The target is a bacterial protein containing a ParB/Sulfiredoxin domain.

Target sequence: MLKLIEITKIRPNNWFINREKLDKVRKALERGTELPPVLVTEIDAELALIDGHSRAFAAFERGETHVLAEILDIDKIEGSRALYEHIHREGSNIGVNTIADLASRIVEPDEHRRLWIGYCESWLDENEREQLRASEKARNTS

The starting design is a 64-residue helical minibinder: MDRLYRDARALMDGPEGDLFYELFDILLGEMDFLEAYLQRQGDEAVVRYIFRRLVRFFERRARR

Modelled complex:
């Protein structure tokens, strides 16, 4: 479902923006390039931005109030549902609740790799280990 | 070759091919962790994700 959504109503699901990737989006908008809609899902009755943080932020900083979004059921979206839900729920604890909050989180590519990619990879590795431990425990108690 | 790849190839070889490639680069760069996640499943997963997004985008553009 394709909708124009108020940027203030979308919760980030990425806590950092890679400055180089944002610059590519900024340049495309300066040239008048039509960009694909961002990807949004619903988590805990709130809208969560799954893909397109640079597009949403670039629209925000240009003074736009809405972004075109494709809204999909979380079960239809590639990636880890568990990670998406974790990030969504943890955002308030770290002060990332709106697209505007990302303004202080634009970082260089090497910092983005360490701060964001590394965090997500570590979380997924730990979540996978927890799933394996739970599975083995279930077999051992039968 | 499946339908998604056929449709993407038609766009790449067609009059909007330069735009398709520009948008591919933007979407790939913007995926960040989703790219890293999908690459654990093989490079094809990343490409299929982006092609699916772009094929739908161009279909909607063509209707306008």

The site spans target helices, strands and loops. It includes a basic patch (K21, K24), a largely nonpolar surface (L83, Y84, I87, W116, I117) and scattered acids (E34, D51, E70, E78). All structures and outcomes here are computed, and none has been tested by experiment. Each variant is compared with the parent sequence, meaning the best design so far.

## Variant 1: E22D

Problem: Binder E22, in helix 2, forms a salt bridge with target R31. Is E22D a predicted upgrade?

Solution: No, more of a sidegrade, so the parent sequence stays. The shorter aspartate holds no steady contact, while binder R53 gains a salt bridge with target D51. The bridge to R31 may be dispensable, or its loss offset.

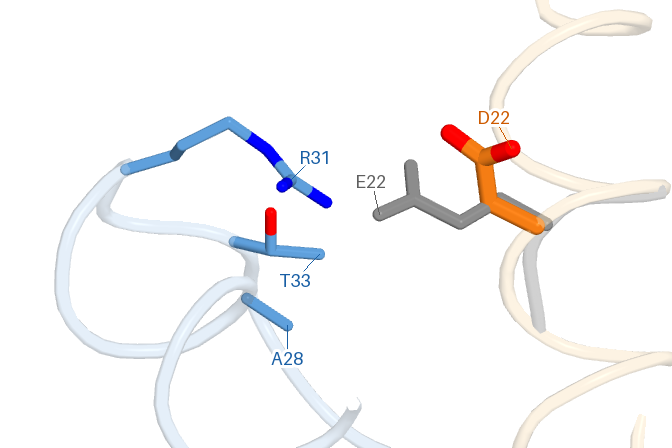
E22D is shown near target A28, R31 and T33, with the old side chain gray, the new one orange and target residues blue. These views use one predicted model apiece and draw its polar contacts as dashes; the text goes by what most predictions agree on, which may be fewer bonds.

## Variant 2: M31E

Problem: Binder M31, in the loop between helices 2 and 3, grazes target D51. After M31E, how well is this binder expected to bind?

Solution: Probably better than before, and M31E enters the parent sequence. The glutamate only brushes target N14, and binder Y37 loses contact with target S80 and L124. These contacts do not explain the gain.

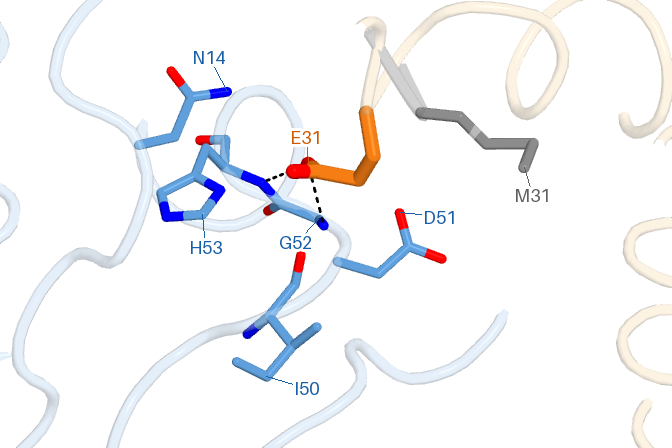
M31E is shown with target N14, I50, D51, G52 and H53.

## Variant 3: F33P+A36I

Problem: In binder helix 3, F33 rests against target L83, C120 and L124, and A36 against target I117. Would F33P+A36I tighten or loosen the modelled grip?

Solution: Tighten it, and both mutations are carried forward. P33 meets target N13, L83, Y84, I87 and W116, while I36 reaches target C120 as well as I117. Binder L34 shifts from target E78 to I50 and Y84. A compact ring and a larger branched side chain plausibly fit this nonpolar surface better, though neither can be credited alone.

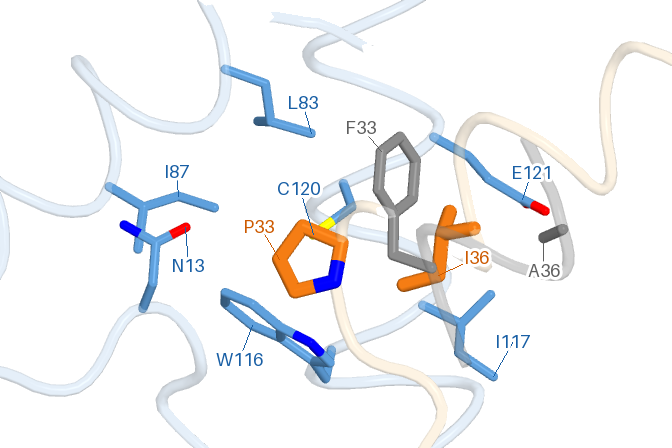
F33P+A36I is shown with target N13, L83, I87, W116, I117, C120 and E121.

## Variant 4: E30P

Problem: Binder loop residue E30 forms a salt bridge with target R55, hydrogen-bonds to the backbone of target G52 and R55, and lies near the like-charged target D51. Is binding predicted to be better with E30P?

Solution: No, about the same, and the mutation is set aside. Proline touches target I117 instead, and the backbone of binder L27 and G29 hydrogen-bonds to target K21. The loop seems to trade one set of contacts for a comparable one.

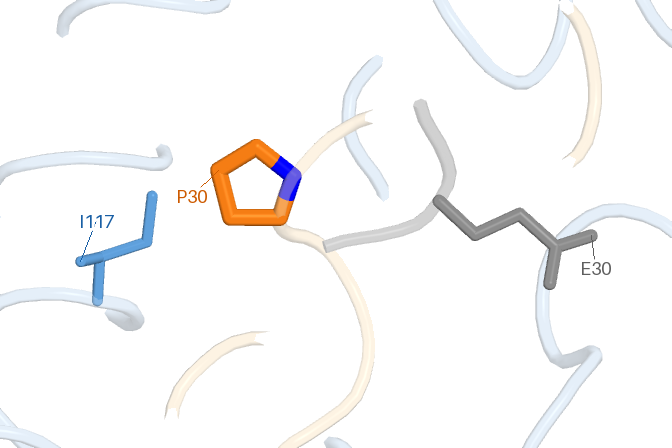
E30P is shown with target I117, the old binder overlaid on the new pose.

## Variant 5: E35V

Problem: Binder E35, in helix 3, sits close to another acid, target D51. Relative to the parent sequence, is the E35V variant a tighter or a looser binder in the model?

Solution: Neither; predicted affinity matches the parent sequence, which is retained. Valine removes the like-charge pairing but finds no steady partner, while binder I26 and L27 pick up target R55. The repulsion probably costs little.

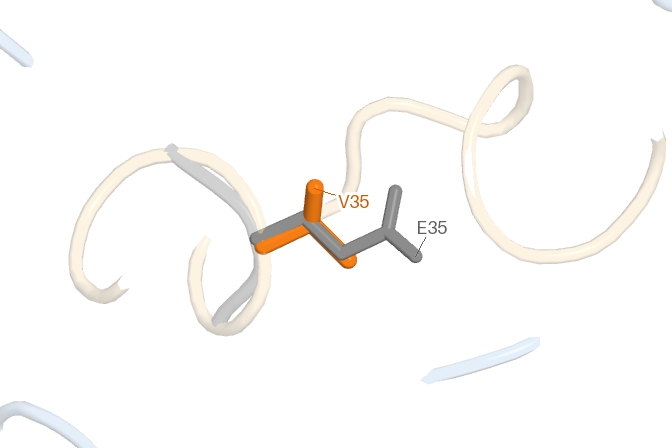
E35V is shown, with no target residue close enough to draw.

## Variant 6: Y37E+R61F

Problem: Binder Y37, in helix 3, lies against target G79, S80 and L124. Binder R61, in helix 4, forms a salt bridge with target E34. Is Y37E+R61F a predicted upgrade?

Solution: No, a downgrade, and both are dropped. E37 keeps the tyrosine's neighbors, adds target L83, and hydrogen-bonds to target Y84 and the S80 backbone. F61 still touches target E34 but cannot pair with its charge. Placing an acid among nonpolar side chains, losing the bridge, or both could be responsible.

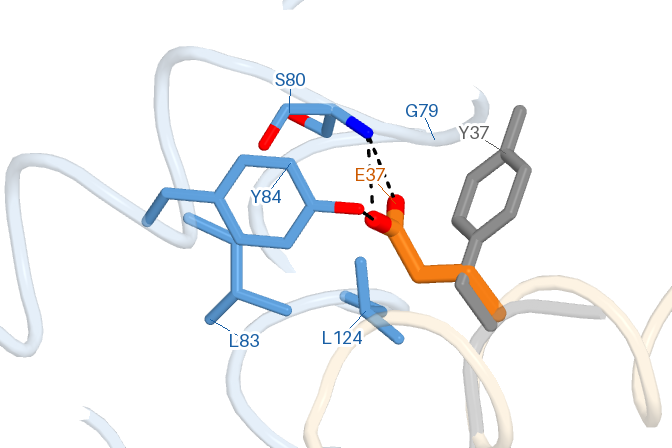
Y37E is shown with target G79, S80, L83, Y84 and L124.

## Variant 7: G29T

Problem: Binder G29, in the loop, has only glancing contact with target K21. After G29T, how well is this binder expected to bind?

Solution: Probably about as well as before, so the parent sequence stands. T29 leans on target K21 and makes a backbone hydrogen bond to it, and binder E31 forms a salt bridge with the same lysine. Binder L27 leaves target P36, which may cancel the benefit.

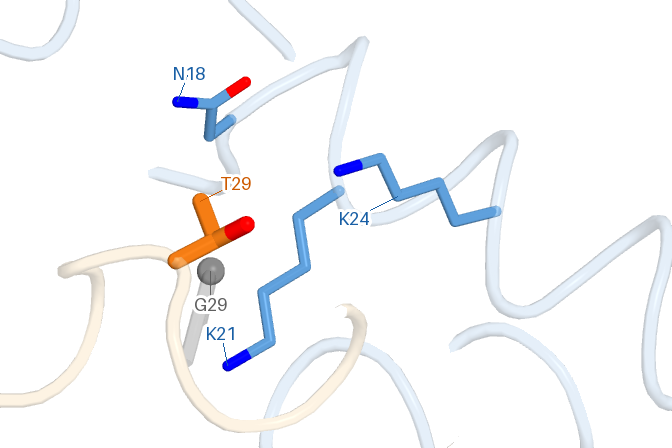
G29T is shown with target N18, K21 and K24.

## Variant 8: R53E+F57L

Problem: In binder helix 4, R53 bridges to target D51, hydrogen-bonds to the target P37 backbone and lies near the like-charged target R55. Binder F57 covers target E34, L35 and P36. Would R53E+F57L tighten or loosen the modelled grip?

Solution: Neither, likely, and the pair is not kept. E53 loses the arginine's bonds and sits near the acidic target E70, which loses its bridge to binder R60. L57 still touches target E34 and P36. The contacts look poorer and do not explain the tie.

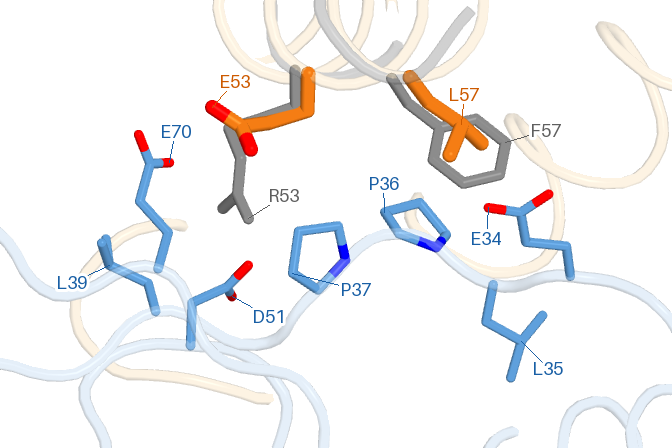
R53E+F57L is shown with target E34, L35, P36, P37, L39, D51 and E70.

## Variant 9: V47R

Problem: Binder V47, in helix 4, has no steady contact with the target. Is binding predicted to be better with V47R?

Solution: No, about the same, and valine stays. Arginine finds no partner either, so the position probably lies outside the interface.

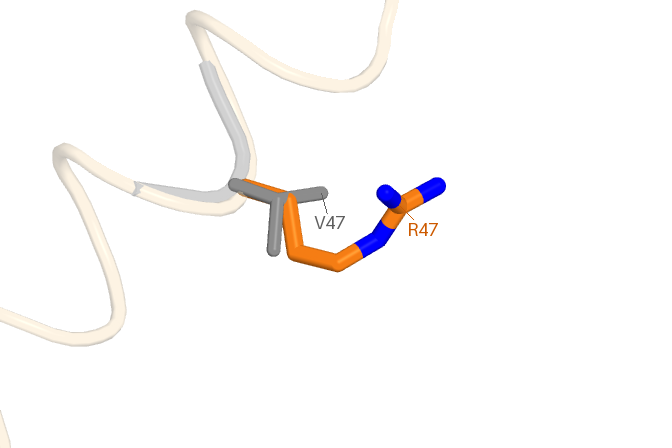
V47R is shown, with no target residue near enough to include.

## Variant 10: R60Y

Problem: Binder R60, in helix 4, touches target L2 and forms a salt bridge with target E70. Is the R60Y variant a tighter or a looser binder in the model?

Solution: Neither; predicted affinity is comparable, and the parent sequence is unchanged. Tyrosine gives up the bridge and lies against target L2 and L68. Nonpolar contact appears to substitute for the ion pair.

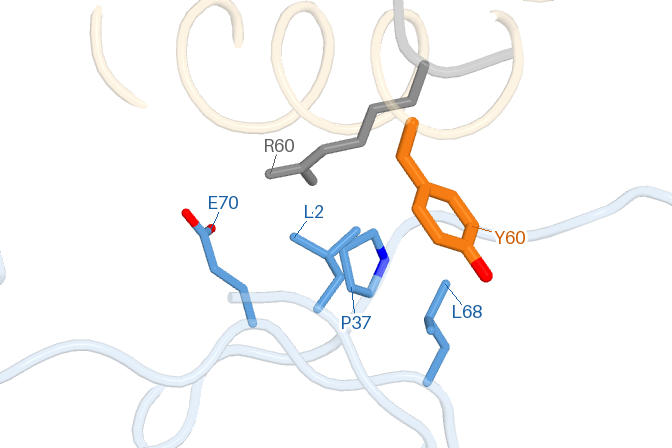
R60Y is shown with target L2, P37, L68 and E70.

## Variant 11: P33S+R40Q

Problem: In binder helix 3, P33 sits among target N13, L83, Y84, I87 and W116. Binder R40 touches target L124 and bridges to target D125 and E128. Is P33S+R40Q a predicted upgrade?

Solution: No, a sidegrade that is not adopted. S33 hydrogen-bonds to target N13 and keeps L83, while Q40 keeps only target L124. Binder E30 gains hydrogen bonds to the backbone of target H53 and S54. New polar contacts may compensate, and neither the proline nor the arginine looks indispensable.

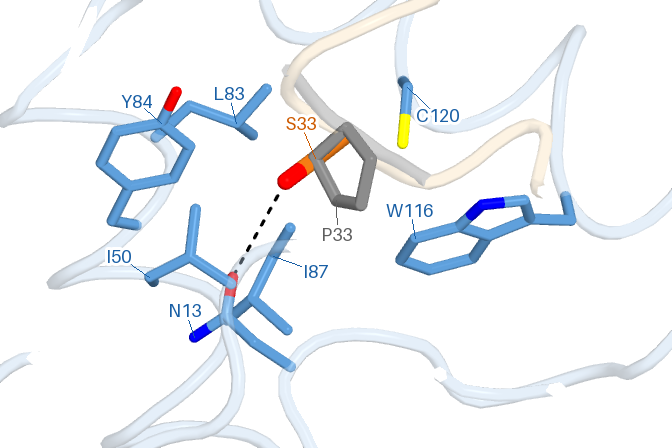
P33S is shown with target N13, I50, L83, Y84, I87, W116 and C120.

## Variant 12: D32Y+R61Y

Problem: Binder loop residue D32 lies against target D51 and hydrogen-bonds to target N14, H53 and the backbone of G52 and H53. Binder R61 bridges to target E34. After D32Y+R61Y, how well is this binder expected to bind?

Solution: Probably far less well than before, and both mutations are discarded. Y32 merely grazes target W116, and Y61 scarcely reaches target E34. Binder P33 and L34 also lose target N13 and I50, respectively. A bulky ring likely cannot occupy the aspartate's polar niche, although the lost bridge at 61 may share the blame.

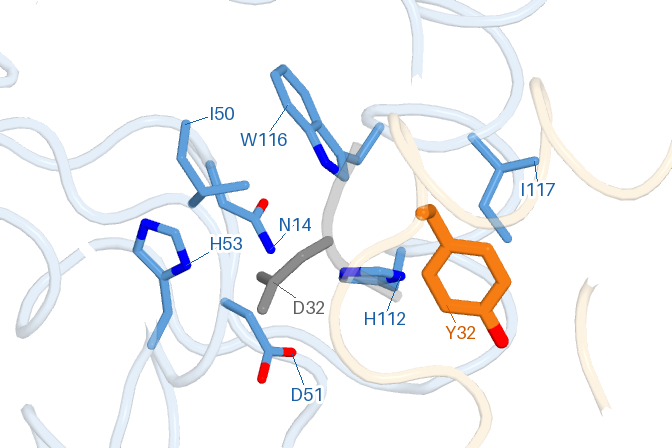
D32Y is shown with target N14, I50, D51, H53, H112, W116 and I117.

## Variant 13: G29T+E30P+L34P

Problem: In the binder loop, G29 grazes target K21, and E30 engages target G52, S54 and R55. Binder L34, early in helix 3, touches target I50 and Y84. Would G29T+E30P+L34P tighten or loosen the modelled grip?

Solution: Tighten it, and all three join the parent sequence. T29 contacts target E20 and hydrogen-bonds to target K21 and K24. The P30 backbone and binder E31 both hydrogen-bond to target N18, while P34 keeps the leucine's partners.

Prolines restrict the backbone and may hold the loop in a suitable shape. G29T and E30P were each neutral alone, so the gain could come from their combination or involve L34P, which is untested by itself.

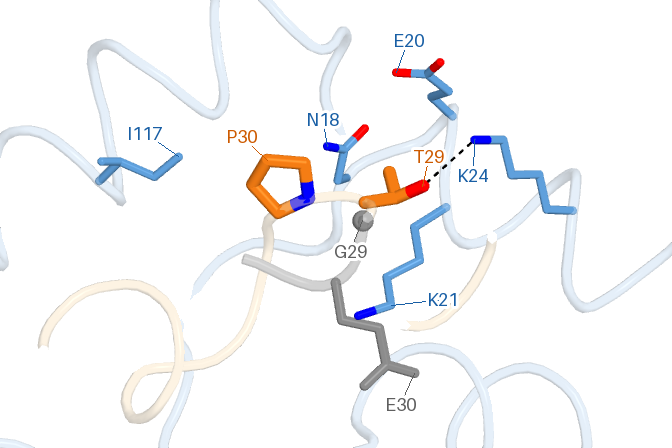
G29T+E30P is shown with target N18, E20, K21, K24 and I117, the old binder overlaid on the new pose.

## Variant 14: Y49W

Problem: Binder Y49, in helix 4, hydrogen-bonds to target D51 and rests against target E78. Is binding predicted to be better with Y49W?

Solution: No, about the same, so tyrosine remains. Tryptophan touches both acids and hydrogen-bonds to E78 instead. Either aromatic hydrogen-bond donor seems to suit this spot.

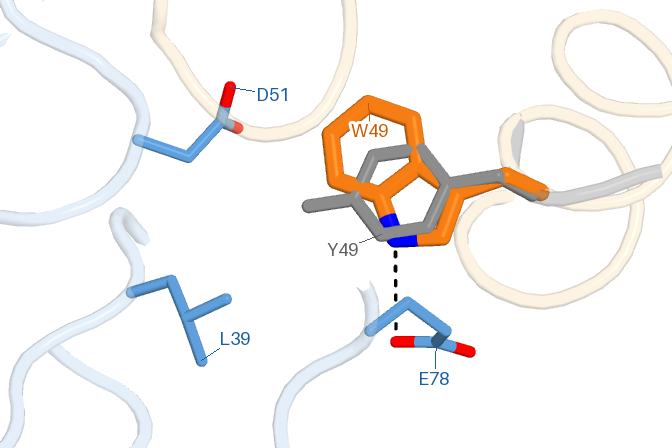
Y49W is shown with target L39, D51 and E78.

## Variant 15: Y37I

Problem: Binder Y37 still lies against target G79, S80 and L124. Is the Y37I variant a tighter or a looser binder in the model?

Solution: Neither; predicted affinity matches the parent sequence, which stays. Isoleucine keeps target G79 and S80 and exchanges L124 for L83 and Y84. Nonpolar bulk apparently serves here without an aromatic ring.

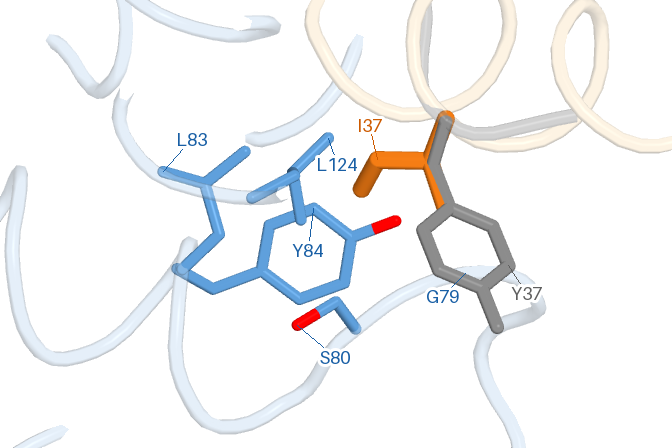
Y37I is shown with target G79, S80, L83, Y84 and L124.

## Variant 16: L23P+E35A+R52Y

Problem: Binder L23, in helix 2, touches target P36. Binder E35 lies near target D51, and binder R52, in helix 4, bridges to target E78. Is L23P+E35A+R52Y a predicted upgrade?

Solution: No, a downgrade, and none is kept. P23 still touches target P36, but A35 and Y52 have no steady partners, and binder D32 loses its hydrogen bond to target N14. Proline may strain helix 2, or the lost bridge may matter. The earlier tolerance of E35V makes position 35 a less likely culprit.

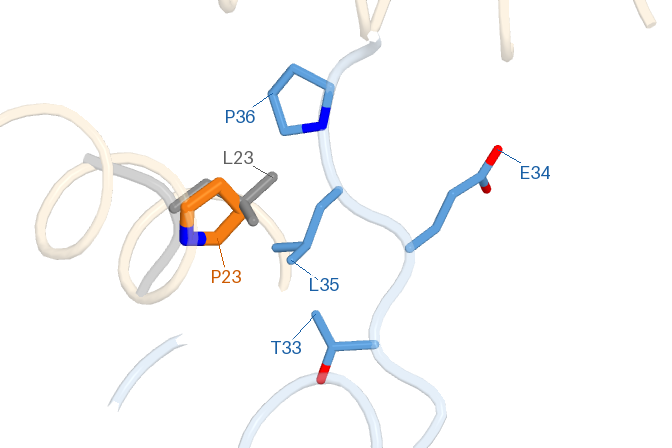
L23P is shown with target T33, E34, L35 and P36.

## The final design

The best design is variant 13, carrying G29T+E30P+M31E+F33P+L34P+A36I. It is predicted to bind far better than the starting design, with a confidently modelled interface.

Final sequence: MDRLYRDARALMDGPEGDLFYELFDILLTPEDPPEIYLQRQGDEAVVRYIFRRLVRFFERRARR

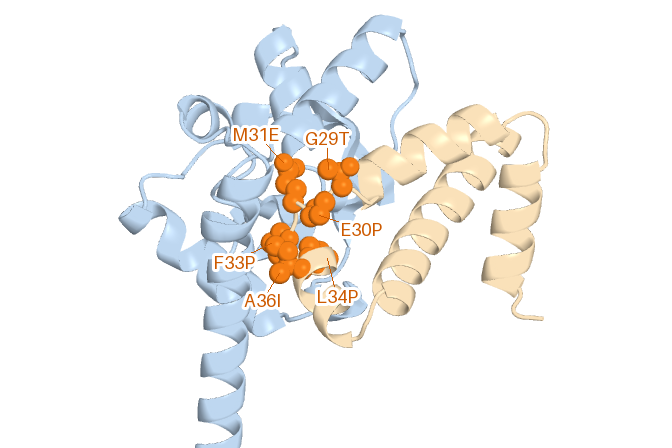
The final complex is shown with the target pale blue, the binder pale orange and side chains that differ from the start as orange spheres.

## What this target wants

The predictions favor a close fit at binder positions 29 to 36, where every retained mutation lies. In the loop, they favor threonine at 29 against target K21 and K24, together with proline at 30. Glutamate at 31 ends up hydrogen-bonding to target N14, N18, S54 and W116, and a small polar aspartate at 32 engages target N14, G52 and H53.

In helix 3, the favored set is compact prolines at 33 and 34 against target I50, Y84 and I87, with branched, nonpolar isoleucine at 36 against target I117 and C120. Position 37 accepts tyrosine or isoleucine, and 49 accepts tyrosine or tryptophan. Positions 22, 35, 47 and 60 tolerate the single substitutions tried.

The predictions also favor keeping binder R52 and R61 opposite target E78 and E34. They argue against aromatic replacements for those arginines, a bulky ring at 32, an acid at 37 and proline at 23. Each of these cautions comes from combined mutations, so the individual costs remain uncertain.